# Shaping a minibinder against a DUF1579 protein

The target is a DUF1579 domain-containing protein from Rhodanobacteraceae, possibly just one domain of it. Its binding site is made mostly of strands, bordered by loops and a little helix, and the binder is a helical miniprotein of 69 residues. All structures and binding effects described here are predicted, and none has been measured.

Target sequence: MKKHSKLFLATATLAALMGIGSSATATGINGAPASWLPAPLRLVGVWDVNVTLRDCVSGNAVATFPAMNQYAADGSQTEVGINMSPAARYPSFGTWHFIGLGKFASEFKFFRFNPDGSYAGTQEVQRTITLSHDANQFTTTASVAIYDPAHHLVKSGCATEAAVRR

Starting binder: SDDAVDLLSDEQRKGAKYIVKVQFGVTDDDEAERLLKANPKTILRAYLFFFANDDEDEKFIEEVIREAD

A model of the two together, with the target as the first chain:
Amino acid sequence: MKKHSKLFLATATLAALMGIGSSATATGINGAPASWLPAPLRLVGVWDVNVTLRDCVSGNAVATFPAMNQYAADGSQTEVGINMSPAARYPSFGTWHFIGLGKFASEFKFFRFNPDGSYAGTQEVQRTITLSHDANQFTTTASVAIYDPAHHLVKSGCATEAAVRR
Amino acid sequence: SDDAVDLLSDEQRKGAKYIVKVQFGVTDDDEAERLLKANPKTILRAYLFFFANDDEDEKFIEEVIREAD
Repeated sequence: MKKHSKLFLATATLAALMGIGSSATATGINGAPASWLPAPLRLVGVWDVNVTLRDCVSGNAVATFPAMNQYAADGSQTEVGINMSPAARYPSFGTWHFIGLGKFASEFKFFRFNPDGSYAGTQEVQRTITLSHDANQFTTTASVAIYDPAHHLVKSGCATEAAVRR
Repeated sequence: SDDAVDLLSDEQRKGAKYIVKVQFGVTDDDEAERLLKANPKTILRAYLFFFANDDEDEKFIEEVIREAD
């Protein structure tokens, strides 16, 4: 096991410092470089994401916005983004898993709200994630489904994402 | 109309300007209004996806988009 327990971002070795658990790069578990993890776990960690909402037919960009993702080793994930103000959506929760060859499947869901604070339904996002060889970047293709409070599908969407490990 | 965004309710305009502030990286409300008026179709298509939660709101925004063409 890499050195996971000693510091806030602890690792067995880190660039620039004498092996003290401080690292200049974002890391997966306890400061260890993500590339030291088994391939199925290399998505673990925190990511800064740029999301592009796209027309599903043409692929043309409609809007872009920043988001953040966290992937936990137990297969859970969280996501927040500024596509909508905090009053219009809650943070999302979801799951992820390895599907081989540097790729992962992920889904997350969040509640949507009307301006008067009433419940407006859910948004569900499914993604295929392609992790870079060094495990410090990923890209996605994503599908979006929006449901009303009665759980009827009311809108679909497409997105792509580009992310850098924090 | 020649300025279809004037048809928006106060709440719709607030949501559309939120999108402008994110898309263009601006914080000034008057600049956001100017950019909304300069880019109504693109911003309102994003508004449809992010903030329009019922059929009547969607139909109205689609009409505003059509007026902006």

At the outset, the binder's helix 3 presents Phe49, Phe50 and Phe51 to a largely hydrophobic surface. Helix 2 lies along the target's Ala63–Phe65 strand and Ile82–Ser85 loop, while the binder's Asn53 and Glu58 add polar contacts. Each design mutates the parent sequence, meaning the best binder so far, and is compared with it.

## Helix 3 and the neighboring helix 2

R45K/F50M is computed to be unfavorable. Binder position 45 only grazes the target's Val62 with either side chain. Phe50 rests against the target's Leu53, Ala63, Phe65, Asn83 and Met84, whereas methionine misses Ala63 and Met84. The binder's Phe49 and Phe51 also lose contacts, suggesting that the broad ring helps seat the whole helix.

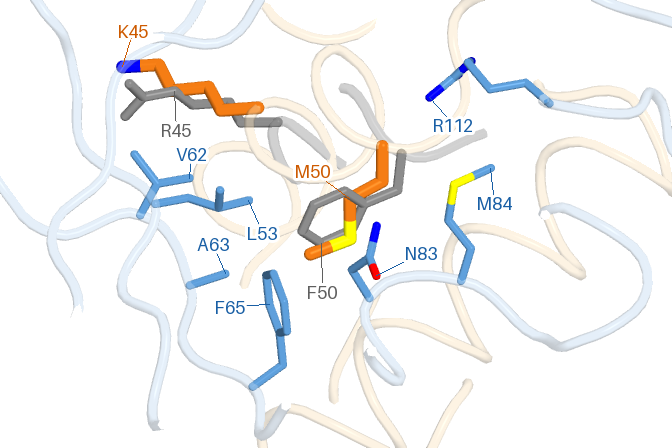
F50M and R45K near target Leu53, Val62, Phe65 and Met84, with old side chains gray, new ones orange and target residues blue. Here and below, any dashes link polar atoms that lie close in one sampled model; the description keeps to bonds found in a majority of the models.

For Y18H/R45T, the computed effect is favorable, and this becomes the parent sequence. Like tyrosine, His18 lies against the target's Met84 and Ser85 and hydrogen-bonds to the Ile82 backbone, though the bond to Met84 is gone. Thr45 now packs against target Val62, and the binder's Phe49 reaches target Ser156. A short, branched threonine plausibly suits valine, but the gain belongs to the pair.

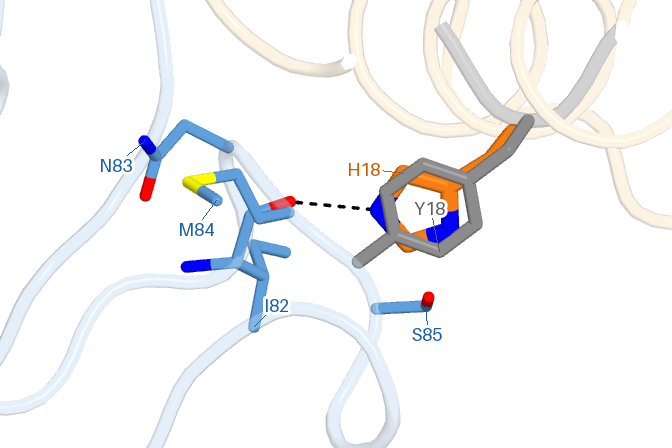
Y18H beside the target's Ile82, Met84 and Ser85.

## The flanking positions 23 and 58

Q23E/E58D is computed to be strongly unfavorable. In the parent, Gln23 touches target Ala63 and hydrogen-bonds to the Thr64 backbone, while Glu58 forms a salt bridge with target Lys155. The mutant has no reliable docked arrangement. Glutamate lacks glutamine's hydrogen-bond donor and aspartate has a shorter reach, so either could be responsible.

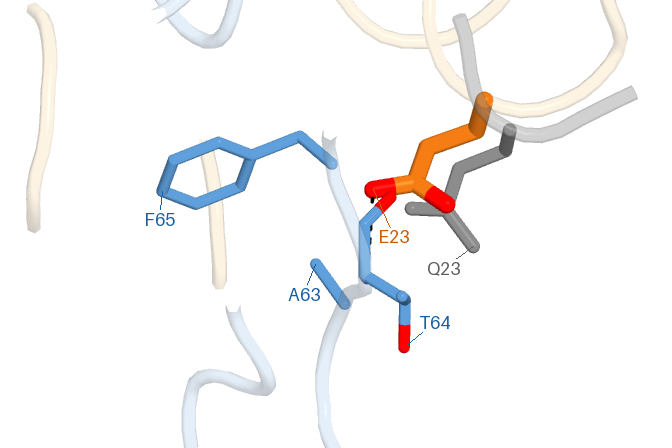
Q23E with target Ala63, Thr64 and Phe65.

Q23L/E58R is also computed to be very unfavorable, leaving the binder's placement uncertain. Leucine's side chain cannot hydrogen-bond to target Thr64, and arginine reverses the charge facing target Lys155. This design alone cannot separate the two effects.

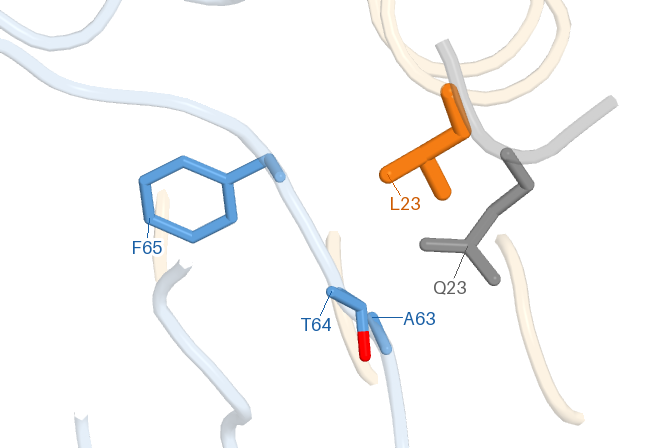
Q23L next to the target's Ala63–Phe65 strand.

## The aromatic stretch of helix 3

With F49G/E62D, the computed change is strongly unfavorable. The parent's Phe49 covers the target's Leu53, Val144, Ile146 and Lys155–Gly157, and its backbone bonds to target Arg112; binder Glu62 has no lasting contact. No dependable complex emerges, probably because glycine empties that hydrophobic patch and loosens the helix.

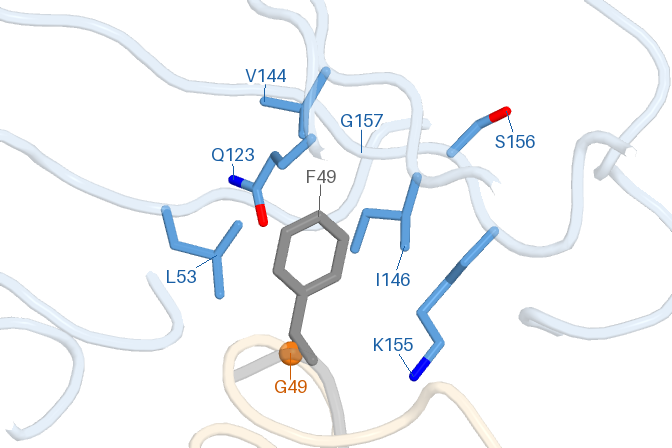
F49G overlaid on the parent's pose, among target Leu53, Val144 and Ile146.

E11W/F49E comes out as highly unfavorable in the computation, again without a trustworthy binding mode. Tryptophan adds bulk where Glu11 meets target Pro115. The likelier problem is Glu49, which would bury a charge among the target's aliphatic side chains.

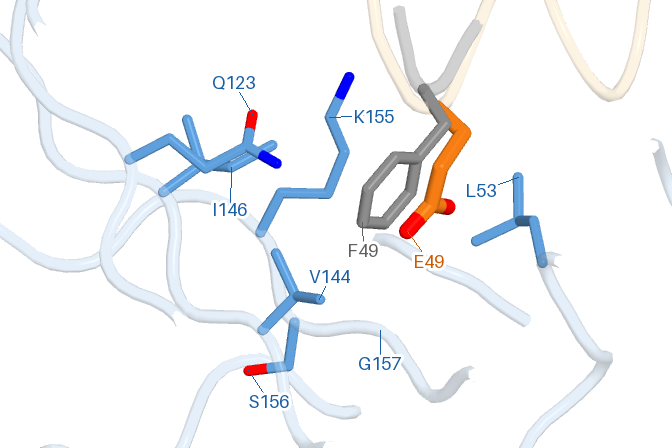
F49E superimposed on the parent's pose, near target Leu53, Val144 and Ile146.

The pair T42A/F50Y is computed to be strongly unfavorable, and its docking is unresolved. The binder's Thr42 only brushes target Val62, so suspicion falls on position 50. The space between target Leu53, Phe65 and Met84 may offer neither room nor a partner for tyrosine's hydroxyl.

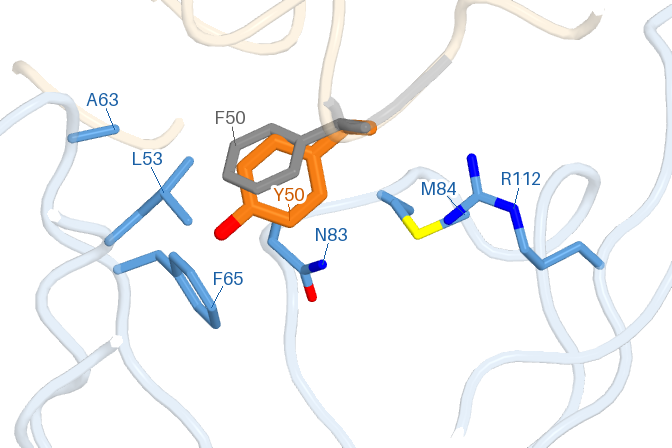
F50Y placed on the parent's pose, with target Leu53, Phe65 and Met84.

F51Y/A52L is computed to be markedly unfavorable. The parent's Phe51 leans on target Met84 and Ala88, and the backbone of Ala52 bonds to target Lys155. The mutant cannot be placed with confidence. Both side chains grow, and either might crowd the interface.

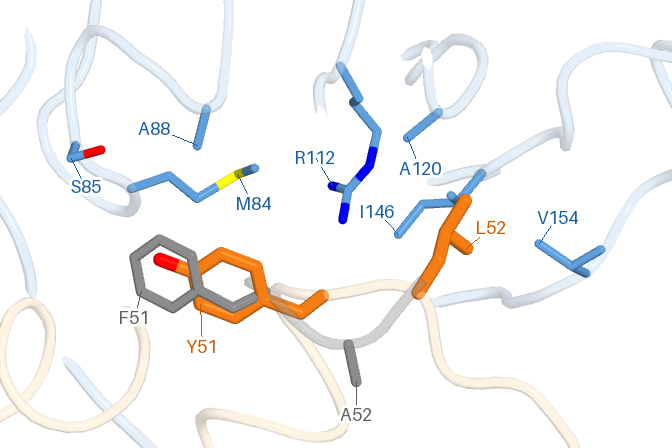
F51Y and A52L amid target Met84, Ala88, Arg112 and Val154.

## Position 51 and the adjoining loop

F51Y/E58R is computed to be favorable and becomes the parent sequence. Tyr51 keeps the packing on target Met84 and Ala88 and adds a hydrogen bond to the Ser85 backbone, so here a hydroxyl has a partner. Arg58 gives up the salt bridge to target Lys155 and lies against Val154. The binder's Leu48 and Ala52 lose their backbone bonds to that lysine too. Since both mutations are tolerated here, Leu23 and Leu52 look like the liabilities in the earlier pairings.

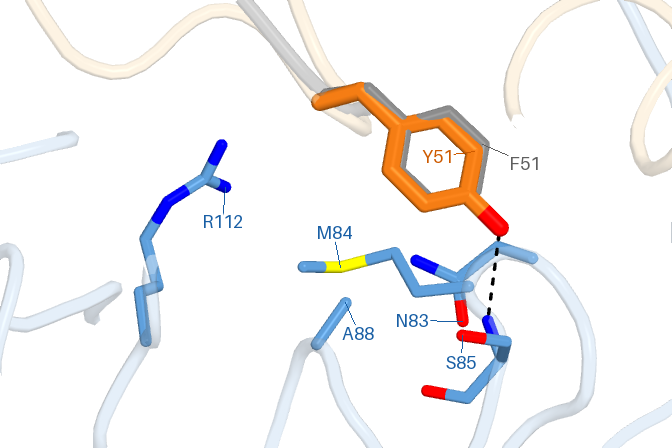
F51Y with the target's Met84, Ser85 and Ala88.

The computed result of E11D/A52Q is unfavorable. Asp11 still meets target Pro115. Where Ala52 just skimmed target Arg112, glutamine reaches Ala120, and the backbones of binder residues 48 and 49 bond to target Lys155. However, the binder's Phe49 and Asn53 lose their bonds to target Arg112, and Asn53 its bond to the Phe113 backbone. A larger residue at 52 seems to disturb this network.

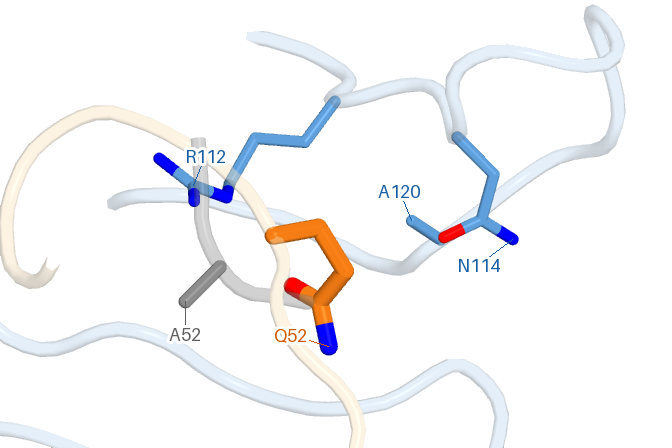
A52Q near target Arg112, Asn114 and Ala120.

## Around Phe50 and the periphery

V22A/F50R/R58S is computed to be severely unfavorable, with no credible docking. Alanine trims the side chain that meets target Phe65 and Ile82, and serine shortens the one on target Val154. Arg50 would put a charge into a hydrophobic pocket near target Arg112, a plausible major cost, though not an isolated one.

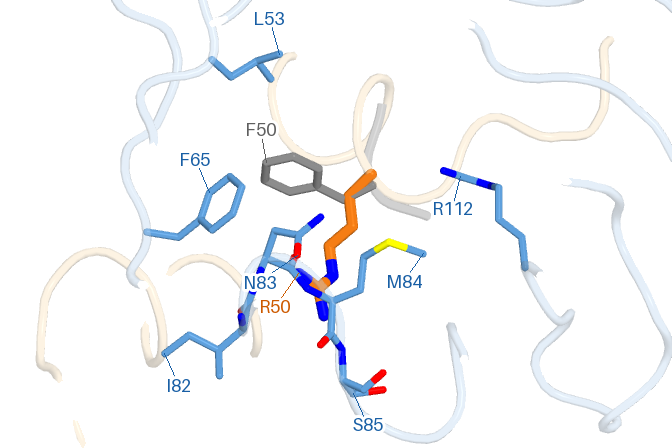
F50R set onto the parent's pose, beside target Phe65, Met84 and Arg112.

For L48F/F50Y/Y51W, the computed effect is strongly unfavorable, and the binder has no well-defined position. Leu48 hardly engages target Lys155, but Tyr50 again brings a hydroxyl into the pocket, and Trp51 removes the one that bonded to target Ser85. Together, the larger side chains may overfill the interface.

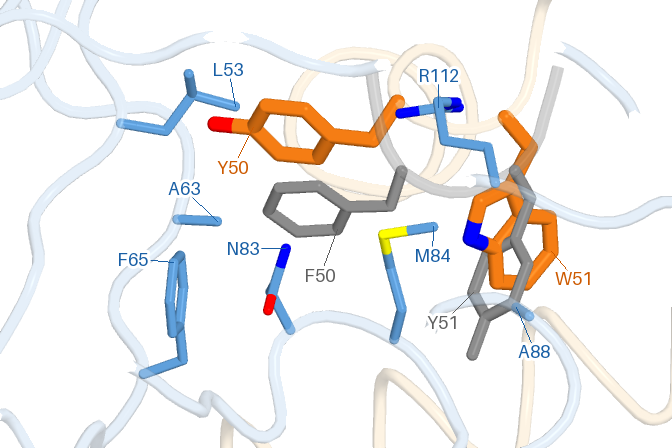
F50Y and Y51W overlaid on the parent's pose, with target Phe65, Met84 and Ala88.

E11D/V64A is computed to be favorable, and both mutations enter the parent sequence. Asp11 touches target Pro115 as glutamate did, and binder position 64, in helix 4, has no persistent target contact before or after. The contacts do not explain this gain. It does suggest that Gln52 was the burden when E11D appeared earlier.

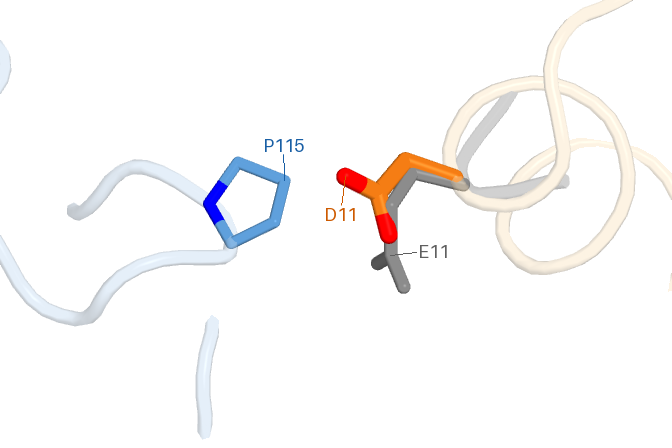
E11D beside the target's Pro115.

## The pockets beneath positions 49 and 50

H18Y/F49W is computed to be unfavorable. Tyr18 restores the hydrogen bond to the target's Met84 backbone. In this parent, Phe49 packs on target Leu53, Lys155 and Gly157, and tryptophan extends that to Val144, Ile146 and Ser156. The added contacts leave the loss unexplained; the bulky indole may fit with strain, or His18 may simply be preferable.

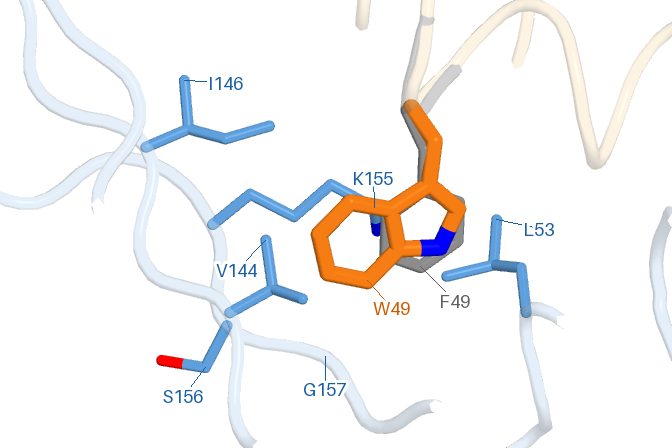
F49W against target Leu53, Val144, Ile146 and Lys155–Gly157.

Q23R/F50R proves very unfavorable in the computation and yields no convincing complex. It replaces both the amide that bonds to target Thr64 and the ring against target Leu53 and Phe65. Long, charged side chains probably suit these positions poorly.

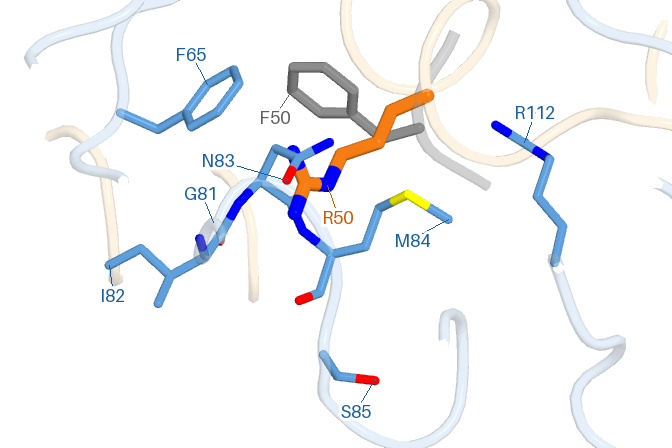
F50R superimposed on the parent's pose, near target Phe65, Met84 and Arg112.

F50L/N53Q is computed to be strongly unfavorable. Leu50 keeps its backbone bond to target Arg112 but packs only on Leu53. The binder's Asn53 had bonded to target Arg112, Asn114 and the Phe113 backbone and touched Ala120; the longer glutamine holds none of these. Binder Phe49 gains target Val144 but loses its Arg112 bond, while Thr45 and Arg58 lose their packing. An underfilled pocket and a misplaced amide could both contribute.

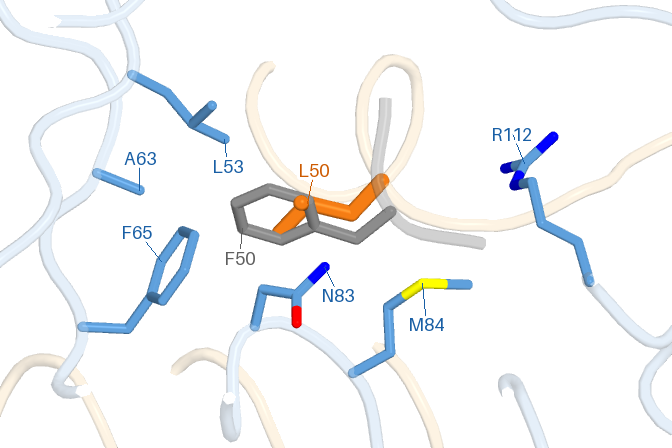
F50L among the target's Leu53, Ala63, Phe65 and Met84.

The computed effect of P40V/F49M/D55E is favorable, so it replaces the parent sequence. Met49 keeps phenylalanine's contacts and adds target Val144, Ile146 and Ser156, although binder Phe50 slips off target Ala63. Methionine reaches the same residues as tryptophan, perhaps more comfortably because it is flexible. Binder positions 40 and 55 make no sustained target contact, but could share the credit by influencing their helices.

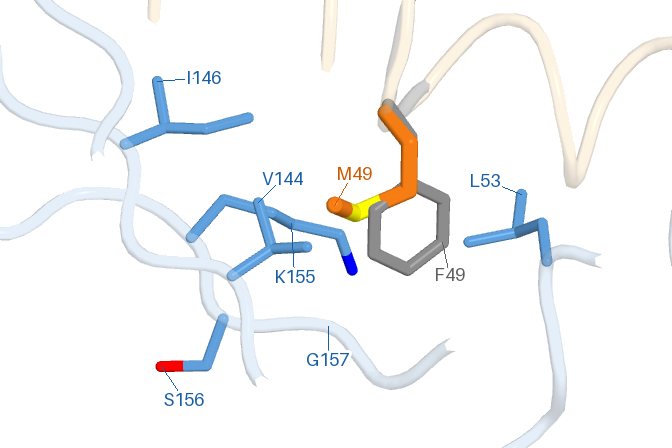
F49M with target Leu53, Val144, Ile146 and Lys155–Gly157.

## What the target wants

The best design carries E11D/Y18H/P40V/R45T/F49M/F51Y/D55E/E58R/V64A. It is computed to be far more favorable than the starting binder, with a confidently predicted interface.

Final binder: SDDAVDLLSDDQRKGAKHIVKVQFGVTDDDEAERLLKANVKTILTAYLMFYANDEEDRKFIEEAIREAD

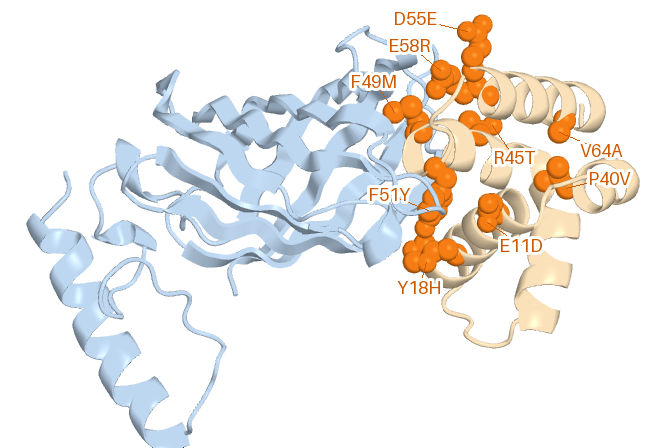
The final complex, with the target pale blue, the binder pale orange and side chains that differ from the start as orange spheres.

The predictions favor a hydrophobic center on the binder's helix 3. Position 50 wants phenylalanine against target Leu53, Phe65 and Met84, as every design replacing it fares worse. Position 49 wants a substantial nonpolar side chain, such as methionine or phenylalanine, over target Leu53, Val144 and Ile146. At 51, tyrosine can both pack and bond to the target's Ser85 backbone.

Around this center, the predictions favor retaining the binder's Gln23 for the target's Thr64 backbone, Asn53 for target Arg112–Asn114, and a small residue at 52. Binder His18, Val22, Thr45 and Arg58 complete the rim, where the salt bridge to target Lys155 appears dispensable. Because mutations always come in groups, these preferences are inferences, but they argue against charge at 49 or 50, glycine at 49, a hydroxyl at 50 and extra bulk at 52.